Editing an antibody Fv against an XRE family transcriptional regulator

The target was an XRE family transcriptional regulator from Lactobacillaceae, possibly a single domain of the protein. The site was a largely helical surface with adjoining loops, bearing both acidic and basic side chains.

Target sequence: MFIHMETNNKAETIKSWLANHRDLETQGSLAKHFGRSTTFVNLSLNKRMTTKGAESLVTEIYEYLHEKYGI

Starting Fv: VH: EVQLVQSGAEVKKPGESLKISCKGSGYTFTSYWIGWVRQMPGKGLEWMGVIDTSDSEIRYSPSFQGQVTISADKSISTAYLQWSSLKASDTAMYYCARALIYDTDDSYSYKMRVWGKGTTVTVSS VL: QSVLTQPPSASGTPGQRVTISCSGSSSISFGSGVYWYQQLPGTAPKLFIYRNKIRPSGVPDRFSGSKSGTSASLAISGLRSEDEADYYCAAGDSSSDVQVFGTGTKVTVL

The predicted pose of the binder on its target:
């Protein structure tokens, strides 16, 4: 339960940020960076894939964007 | 800052029990797994196992299954490695590391970017 | 037991390129990627490469990883004295749900 709430918050933060910074990153560019399909990134961020690997990916994307862009 | 703080060095006798700890700080503890790695004196790194701190799912390397117990208490952001009866061959450095899991159809791997400084365990008569 | 084999040592002079191989027994899967760790004497390992070729921030771009079929490789170009360390690969084991470290390579800068 707590995992889903924190992952949901990170996922919404990522999606909101991407919507406003398409010139910096997209789901496609993140997928390429992390060696995942764009579909897997999309399903993970939209909470349609909630496996342990999908939750780790959301956390990893959040860390990457925070470190690189200060989100 | 993000860090893992491990408990202090231990000097024990064979047959004694021991529980060492790894406390995470500066991050959301339940967003990451914690892995344990053994390094015997003068030897390489050995993967012991890993725990998902959110639900306590544990995965042991075959060599360590039944030899140690990995656990976590998420209310205090702490993971543990525990022996019920130490042997001289348990003398080693023990690291914890914060991990993110990567899965495929046929295997798993773990990205371990943040490490504790290690706990030295010495077991001798 | 699964084994990731690395050469026990490698050496070069400052500025040279050093390559470290990592090859797995039959149960080792490179499908979830290969990881490389640097361990300086008396310190914890530090992640240098994950999932074959990705460098975390703070790792110099003279470190590169690659994978070809059943083996993986870490290359250090422009070798510096600070690169003298032990290097370990790691990869998933298809017979279990954890990963395995390689045997380790001591890099010496001459």
């Amino acid at each position: 339960m707590f995992i889903h709430m924190e992952t949901n918050n990170k996922a919404e933060t990522i999606k909101s940020w991407l919507a406003n910074h398409r010139d910096l990153e997209t789901q496609g560019s993140l997928a390429k960076h992390f060696g995942r399909s764009t579909t897997f990134v999309n399903l993970s961020l939209n909470k349609r894939m909630t496996t342990k690997g999908a939750e780790s990916l959301v956390t990893e994307i959040y860390e990457y964007l925070h470190e690189k862009y200060g989100i | 800052e993000v860090q893992l703080v491990q408990s202090g060095a231990e000097v024990k006798k064979p047959g004694e029990s021991l529980k060492i700890s790894c406390k995470g700080s500066g991050y959301t503890f339940t967003s990451y797994w914690i892995g344990w790695v053994r390094q015997m004196p003068g030897k390489g790194l050995e993967w012991m196992g890993v725990i998902d701190t959110s639900d306590s799912e544990i995965r042991y390397s075959p060599s360590f299954q039944g030899q140690v117990t990995i656990s976590a208490d998420k209310s205090i952001s702490t993971a543990y490695l525990q022996w019920s009866s130490l042997k001289a061959s348990d003398t080693a450095m023990y690291y914890c590391a914060r991990a993110l899991i990567y899965d495929t159809d046929d295997s798993y791997s773990y990205k371990m970017r943040v490490w504790g400084k290690g706990t030295t365990v010495t077991v001798s008569s | 037991q699964s084994v990731l084999t690395q050469p026990p040592s490698a050496s070069g002079t400052p500025g040279q390129r050093v390559t470290i191989s990592c090859s797995g027994s039959s149960s080792i899967s490179f499908g979830s990627g290969v990881y490389w760790y640097q361990q300086l004497p008396g310190t914890a390992p530090k992640l240098f490469i994950y999932r074959n070729k990705i460098r975390p921030s703070g790792v110099p771009d003279r470190f590169s990883g690659s994978k070809s079929g059943t083996s993986a490789s870490l290359a250090i170009s422009g070798l510096r004295s600070e690169d003298e360390a032990d290097y370990y690969c790691a990869a998933g084991d298809s017979s279990s749900d954890v990963q395995v470290f390689g045997t380790g390579t001591k890099v010496t800068v001459l």

All structures were computed, and every statement about binding is a prediction drawn from a modelled interface, not a measurement. Numbering is sequential along each chain; H: and L: mark the antibody's heavy and light chains, and target residues carry no prefix.

In the starting model, target Lys52 lay against H:Trp33 and H:Ile101 and formed salt bridges with H:Asp52, H:Asp55 and H:Glu57. Along an acidic target helix, Glu60 paired with H:Lys111 and L:Arg51, Glu63 with H:Arg98, and Glu67 with H:Arg113. CDR-H3 also reached Arg36 in a target loop. Each variant was compared with the parent sequence, the best design up to that point.

The first variant, H:D55W, was predicted to bind far worse. The CDR-H2 aspartate had paired with Lys52, and tryptophan replaced its charge with a bulky ring. No reliable pose emerged, so lost attraction and crowding were only plausible explanations.

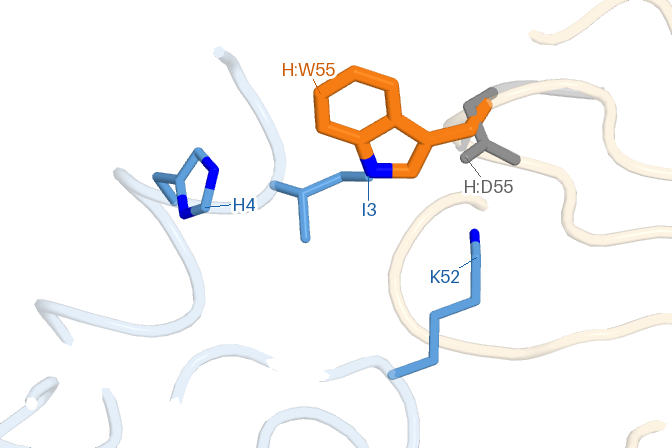
H:D55W overlaid on the parent pose near target Ile3, His4 and Lys52, with the old side chain gray, the new one orange and target residues blue. Here and below, any dashes link polar atoms that lie close in one sampled model; only those that persist from model to model count as bonds in the text.

With H:Y102E, H:D103E, H:T104Y and L:V98T, the modelled interface deteriorated sharply. H:Tyr102 had rested against Arg36, which H:Asp103 held through a salt bridge and a backbone hydrogen bond; the other two positions had no lasting contact. Removing the aromatic ring may have hurt, but the complex was too uncertain to apportion blame.

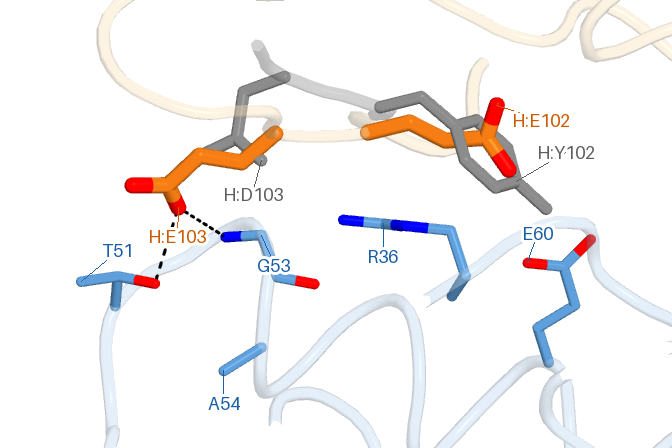
H:D103E and H:Y102E with target Arg36, Thr51, Gly53, Ala54 and Glu60.

H:K111N alone brought a large predicted loss. This CDR-H3 lysine had formed a salt bridge with Glu60, and without it the antibody could not be placed with confidence. Asparagine is shorter and neutral, which suggested that the acidic helix called for reach and positive charge here.

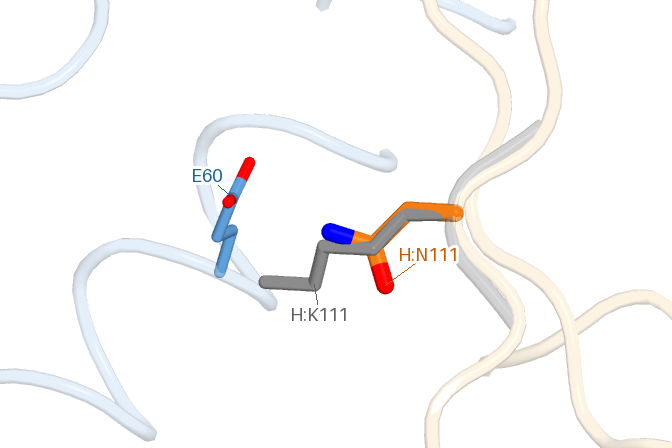
H:K111N overlaid on the parent pose beside target Glu60.

The pair H:E57W and H:R98D was predicted to weaken binding greatly. The former removed a carboxylate from Lys52, while the latter turned the partner of Glu63 into a like charge. Either could have accounted for the absence of a well-defined complex.

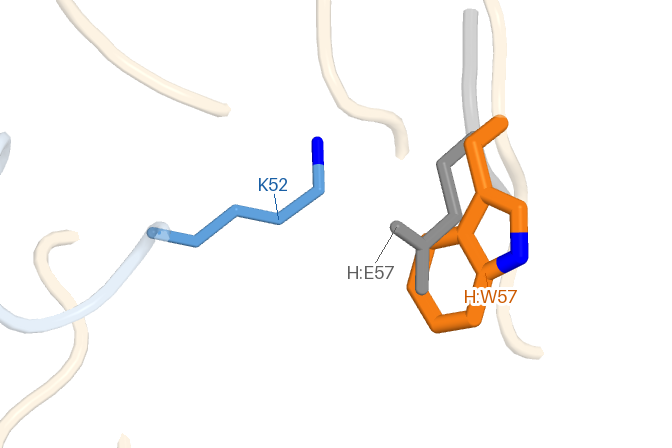
H:E57W overlaid on the parent pose beside target Lys52.

Combining H:S54F with L:Y50I made the modelled interaction much weaker. H:Ser54 had no stable contact, and the framework residue L:Tyr50 only grazed His33, Phe34 and Glu60. These sparse contacts did not explain so large an effect, and the variant gave no dependable pose to inspect.

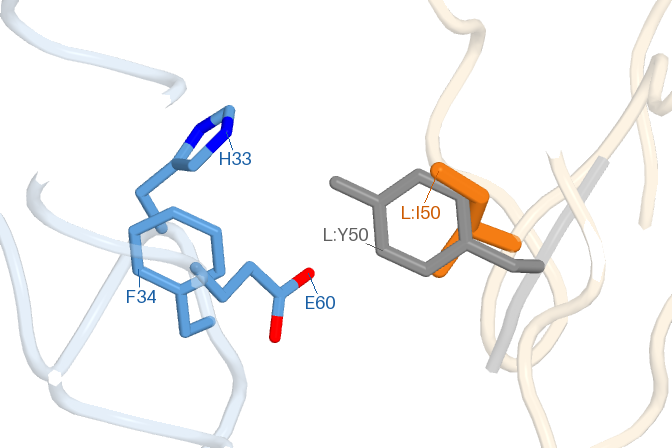
L:Y50I overlaid on the parent pose near target His33, Phe34 and Glu60.

H:T30K left predicted binding about the same. The CDR-H1 threonine had no steady partner, whereas lysine reached Glu6 to form a salt bridge. An exposed ion pair may barely repay the cost of shedding water and ordering a flexible side chain. The edit was not kept.

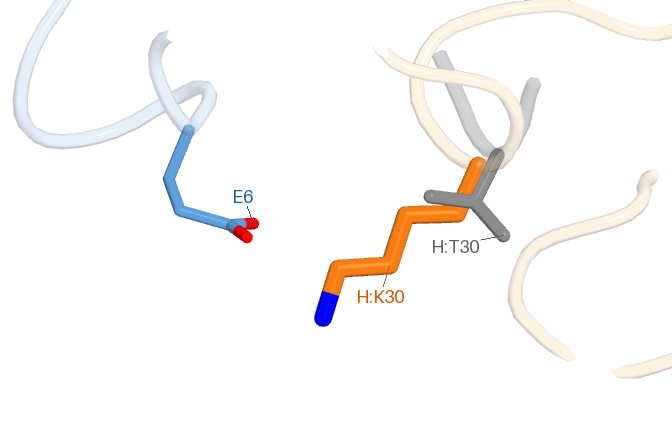
H:T30K beside target Glu6.

Next door, H:S31E was predicted to strengthen binding. Serine had hydrogen-bonded to Lys10; glutamate both lay against that lysine and formed a salt bridge with it. The extra length and complementary charge probably improved an existing contact, and this variant became the parent sequence.

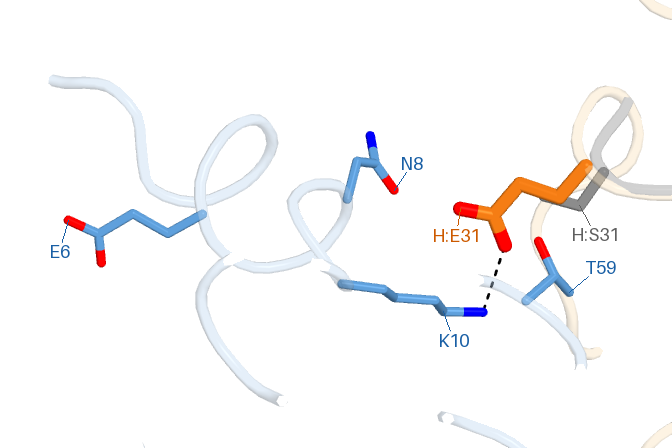
H:S31E with target Glu6, Asn8, Lys10 and Thr59.

A variant carrying H:E31W, H:E57W, H:L100R and H:K111Y was predicted to bind much worse. Aromatic rings replaced charged partners of Lys10, Lys52 and Glu60, while arginine replaced a leucine that had nestled against Ser56, Thr59 and Glu60. The binding mode became uncertain, presumably because so much complementarity went at once.

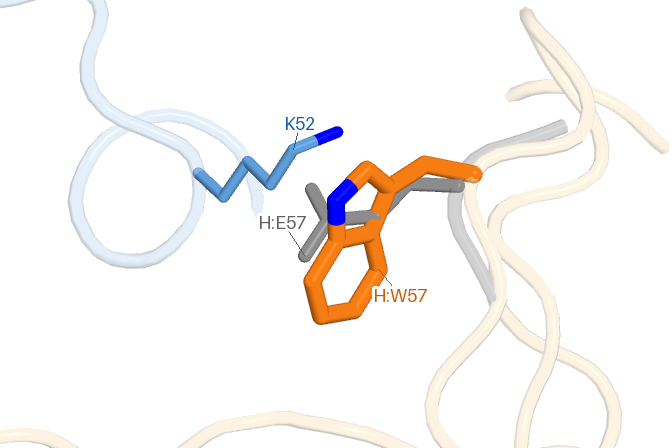
H:E57W superposed on the parent pose, with target Lys52.

H:E31I together with H:I101S produced a steep predicted loss. Isoleucine could not maintain the salt bridge to Lys10, and serine offered little of the hydrophobic surface that H:Ile101 had laid against Lys52. The hydrogen bond from position 101 to Ser56 used the antibody backbone, so it could in principle have survived, but no trustworthy pose was available to check.

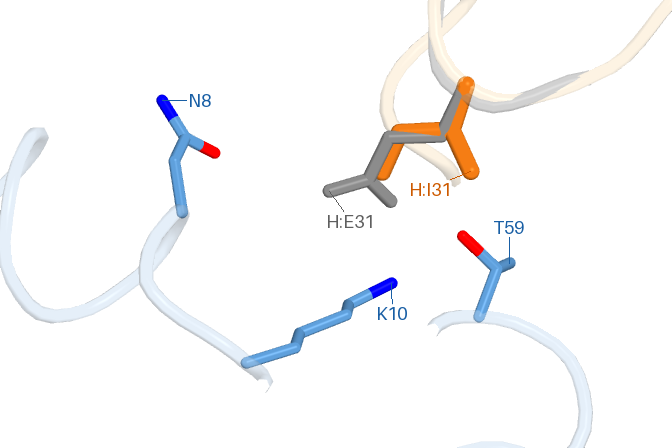
H:E31I overlaid on the parent pose near target Asn8, Lys10 and Thr59.

With H:S54R and H:T104V, the modelled interface improved. Neither original residue had engaged the target consistently. Arginine now hydrogen-bonded to Thr7 and valine brushed Arg36, although H:Glu57 lost its packing against Lys52. The longer reach of arginine may have helped, but the edits were not tested separately. Both entered the parent sequence.

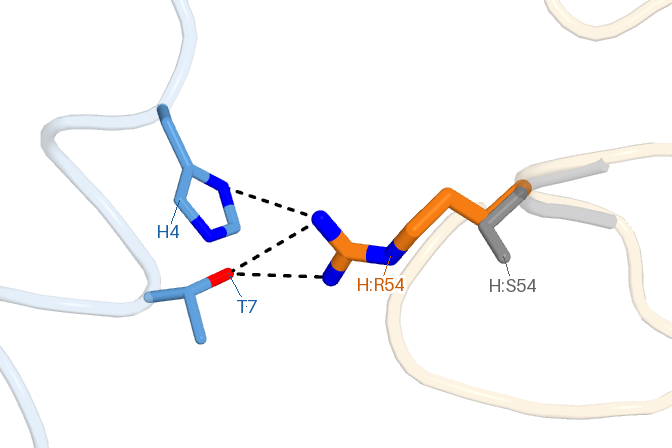
H:S54R with target His4 and Thr7.

The combination of H:R54H, H:I101T, H:R113L and L:R51H made the modelled interaction far weaker. It removed the arginines that had contacted Thr7, Glu67 and Glu60, and put a smaller, more polar residue where isoleucine had met Lys52. Loss of positive charge opposite the acidic helix was a likely contributor, though the new geometry remained unresolved.

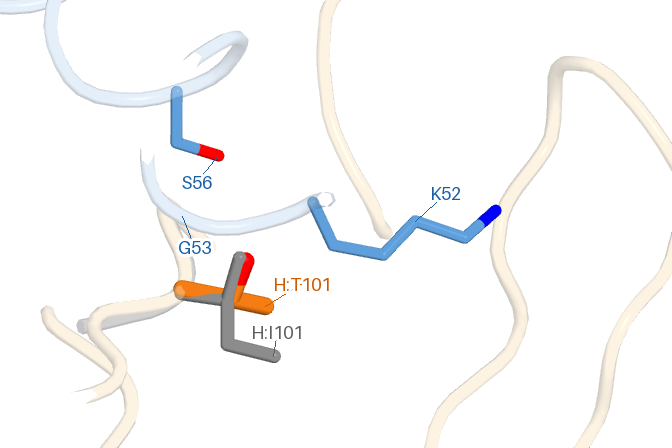
H:I101T overlaid on the parent pose near target Lys52, Gly53 and Ser56.

H:E31Y, H:D55N, L:Y50L and L:I54H were together predicted to weaken binding severely. Carboxylates facing Lys10 and Lys52 gave way to neutral groups, and both light-chain residues beside His33 changed. Asparagine kept roughly the shape of H:Asp55, so a need for charge there would fit both this result and H:D55W. With several edits and no convincing pose, that remained an inference.

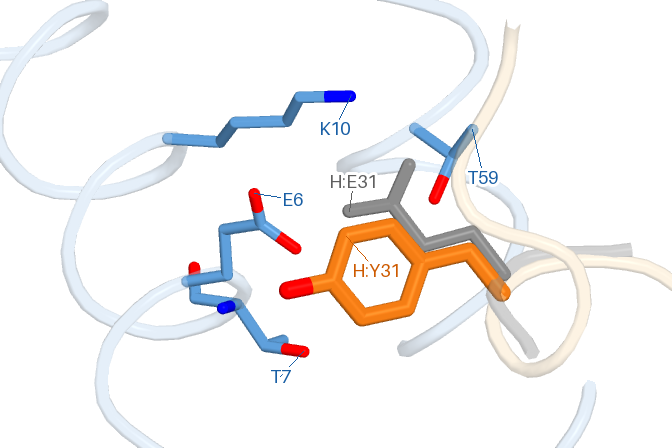
H:E31Y overlaid on the parent pose near target Glu6, Thr7, Lys10 and Thr59.

L:Q99G made no appreciable difference to predicted binding. Neither glutamine nor glycine at this CDR-L3 position kept contact with the target. A salt bridge appeared elsewhere, between H:Arg54 and Glu55, without evident benefit, and the parent sequence stood.

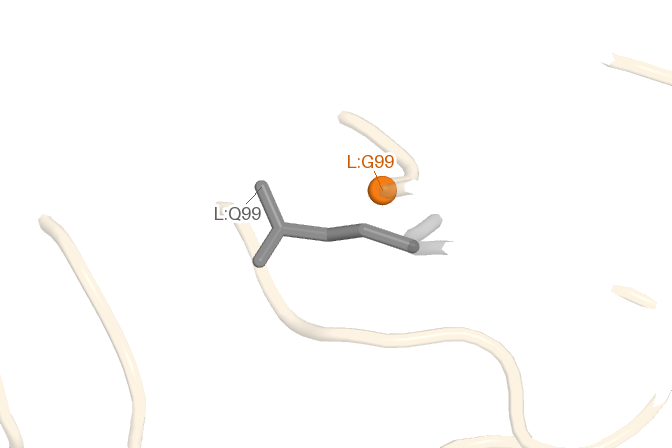
L:Q99G, with no target residue near enough to draw.

After H:R113K and L:D97G, the modelled interaction was essentially unchanged. Lysine preserved the salt bridge to Glu67, suggesting that either basic residue could serve, and the light-chain position stayed out of the interface. H:Tyr102 also gained a hydrogen bond to the backbone of Phe34. Neither edit was carried forward.

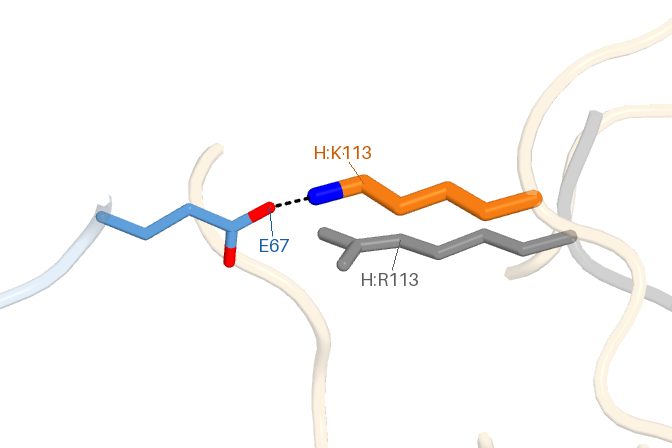
H:R113K beside target Glu67.

The set H:D103E, H:D105G, L:I54L and L:V98T gave a predicted gain. H:Glu103 kept the backbone-mediated hydrogen bonds with Arg36 and Gly53 but lost the aspartate's salt bridge to Arg36. L:Leu54 only skimmed His33, where isoleucine had packed, and the other two positions made no regular contact before or after. Elsewhere, H:Arg54 paired with Glu55 and H:Tyr102 bonded to the Phe34 backbone, while H:Ile101 lost its hydrogen bond to Ser56.

Each new contact had already appeared in a variant with no predicted benefit, so the contacts did not fully explain the result. Glycine may have let CDR-H3 settle differently, but no edit could be credited alone. All four joined the parent sequence, including H:D103E and L:V98T, which had earlier been part of a large predicted loss in different company.

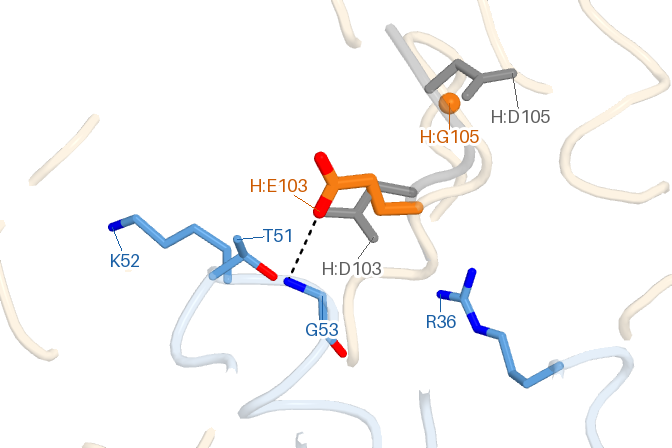
H:D103E and H:D105G with target Arg36, Thr51, Lys52 and Gly53.

With H:E31I, H:R54L, H:K111N and L:Y50F, the modelled interface deteriorated badly. The heavy-chain edits removed charges that had paired with Lys10, Glu55 and, in the case of H:Lys111, both Glu60 and Glu63. L:Tyr50, in glancing contact with His33 and Glu60, lost its hydroxyl. No clear binding mode remained, consistent with the earlier effect of H:K111N alone.

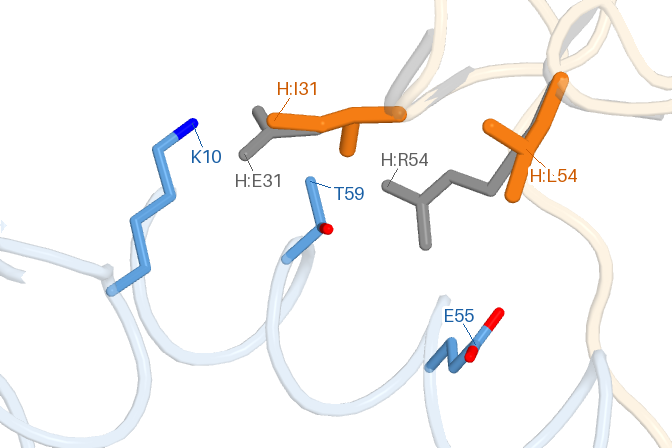
H:E31I and H:R54L overlaid on the parent pose near target Lys10, Glu55 and Thr59.

The best design overall carried H:S31E, H:S54R, H:D103E, H:T104V, H:D105G, L:I54L and L:V98T. It was predicted to bind far better than the starting Fv, with moderate confidence in the modelled interface.

Final Fv: VH: EVQLVQSGAEVKKPGESLKISCKGSGYTFTEYWIGWVRQMPGKGLEWMGVIDTRDSEIRYSPSFQGQVTISADKSISTAYLQWSSLKASDTAMYYCARALIYEVGDSYSYKMRVWGKGTTVTVSS VL: QSVLTQPPSASGTPGQRVTISCSGSSSISFGSGVYWYQQLPGTAPKLFIYRNKLRPSGVPDRFSGSKSGTSASLAISGLRSEDEADYYCAAGDSSSDTQVFGTGTKVTVL

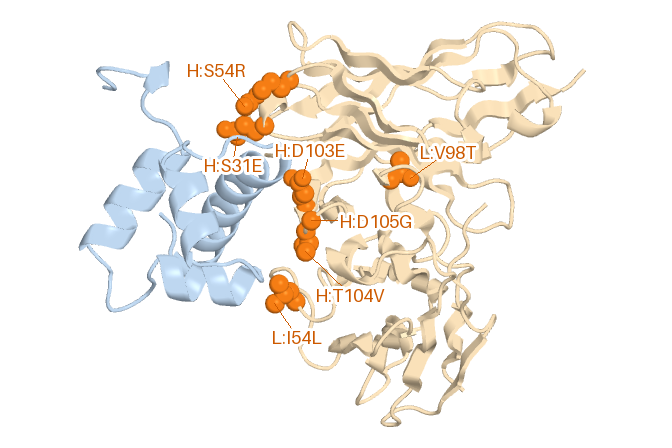
The whole final complex, with the target pale blue, the antibody pale orange and side chains that differ from the start as orange spheres.

The predictions favored a binder that matched this target's charges patch by patch. Acidic side chains faced the lysines: H:Glu31 at Lys10, and H:Asp52, H:Asp55 and H:Glu57 around Lys52. Long basic side chains faced the glutamates: H:Arg54 at Glu55, H:Lys111, L:Arg51 and H:Arg98 across Glu60 and Glu63, and arginine or lysine at H:113 opposite Glu67. Between these, H:Tyr32 and H:Leu100 supplied aromatic and aliphatic packing against the helix, H:Trp33 and H:Ile101 did so against Lys52, and H:Tyr102 and H:Glu103 held the Arg36 loop.

Single edits gave the firmest support for glutamate at H:31, aspartate at H:55 and lysine at H:111; the other preferences rested on contacts and combined edits. The predictions argued against replacing the charged partners with neutral, aromatic or oppositely charged residues and, less certainly, against shrinking H:Ile101 or replacing L:Tyr50. They favored preserving this network and refining its edges, where an extra salt bridge alone did not guarantee a predicted gain.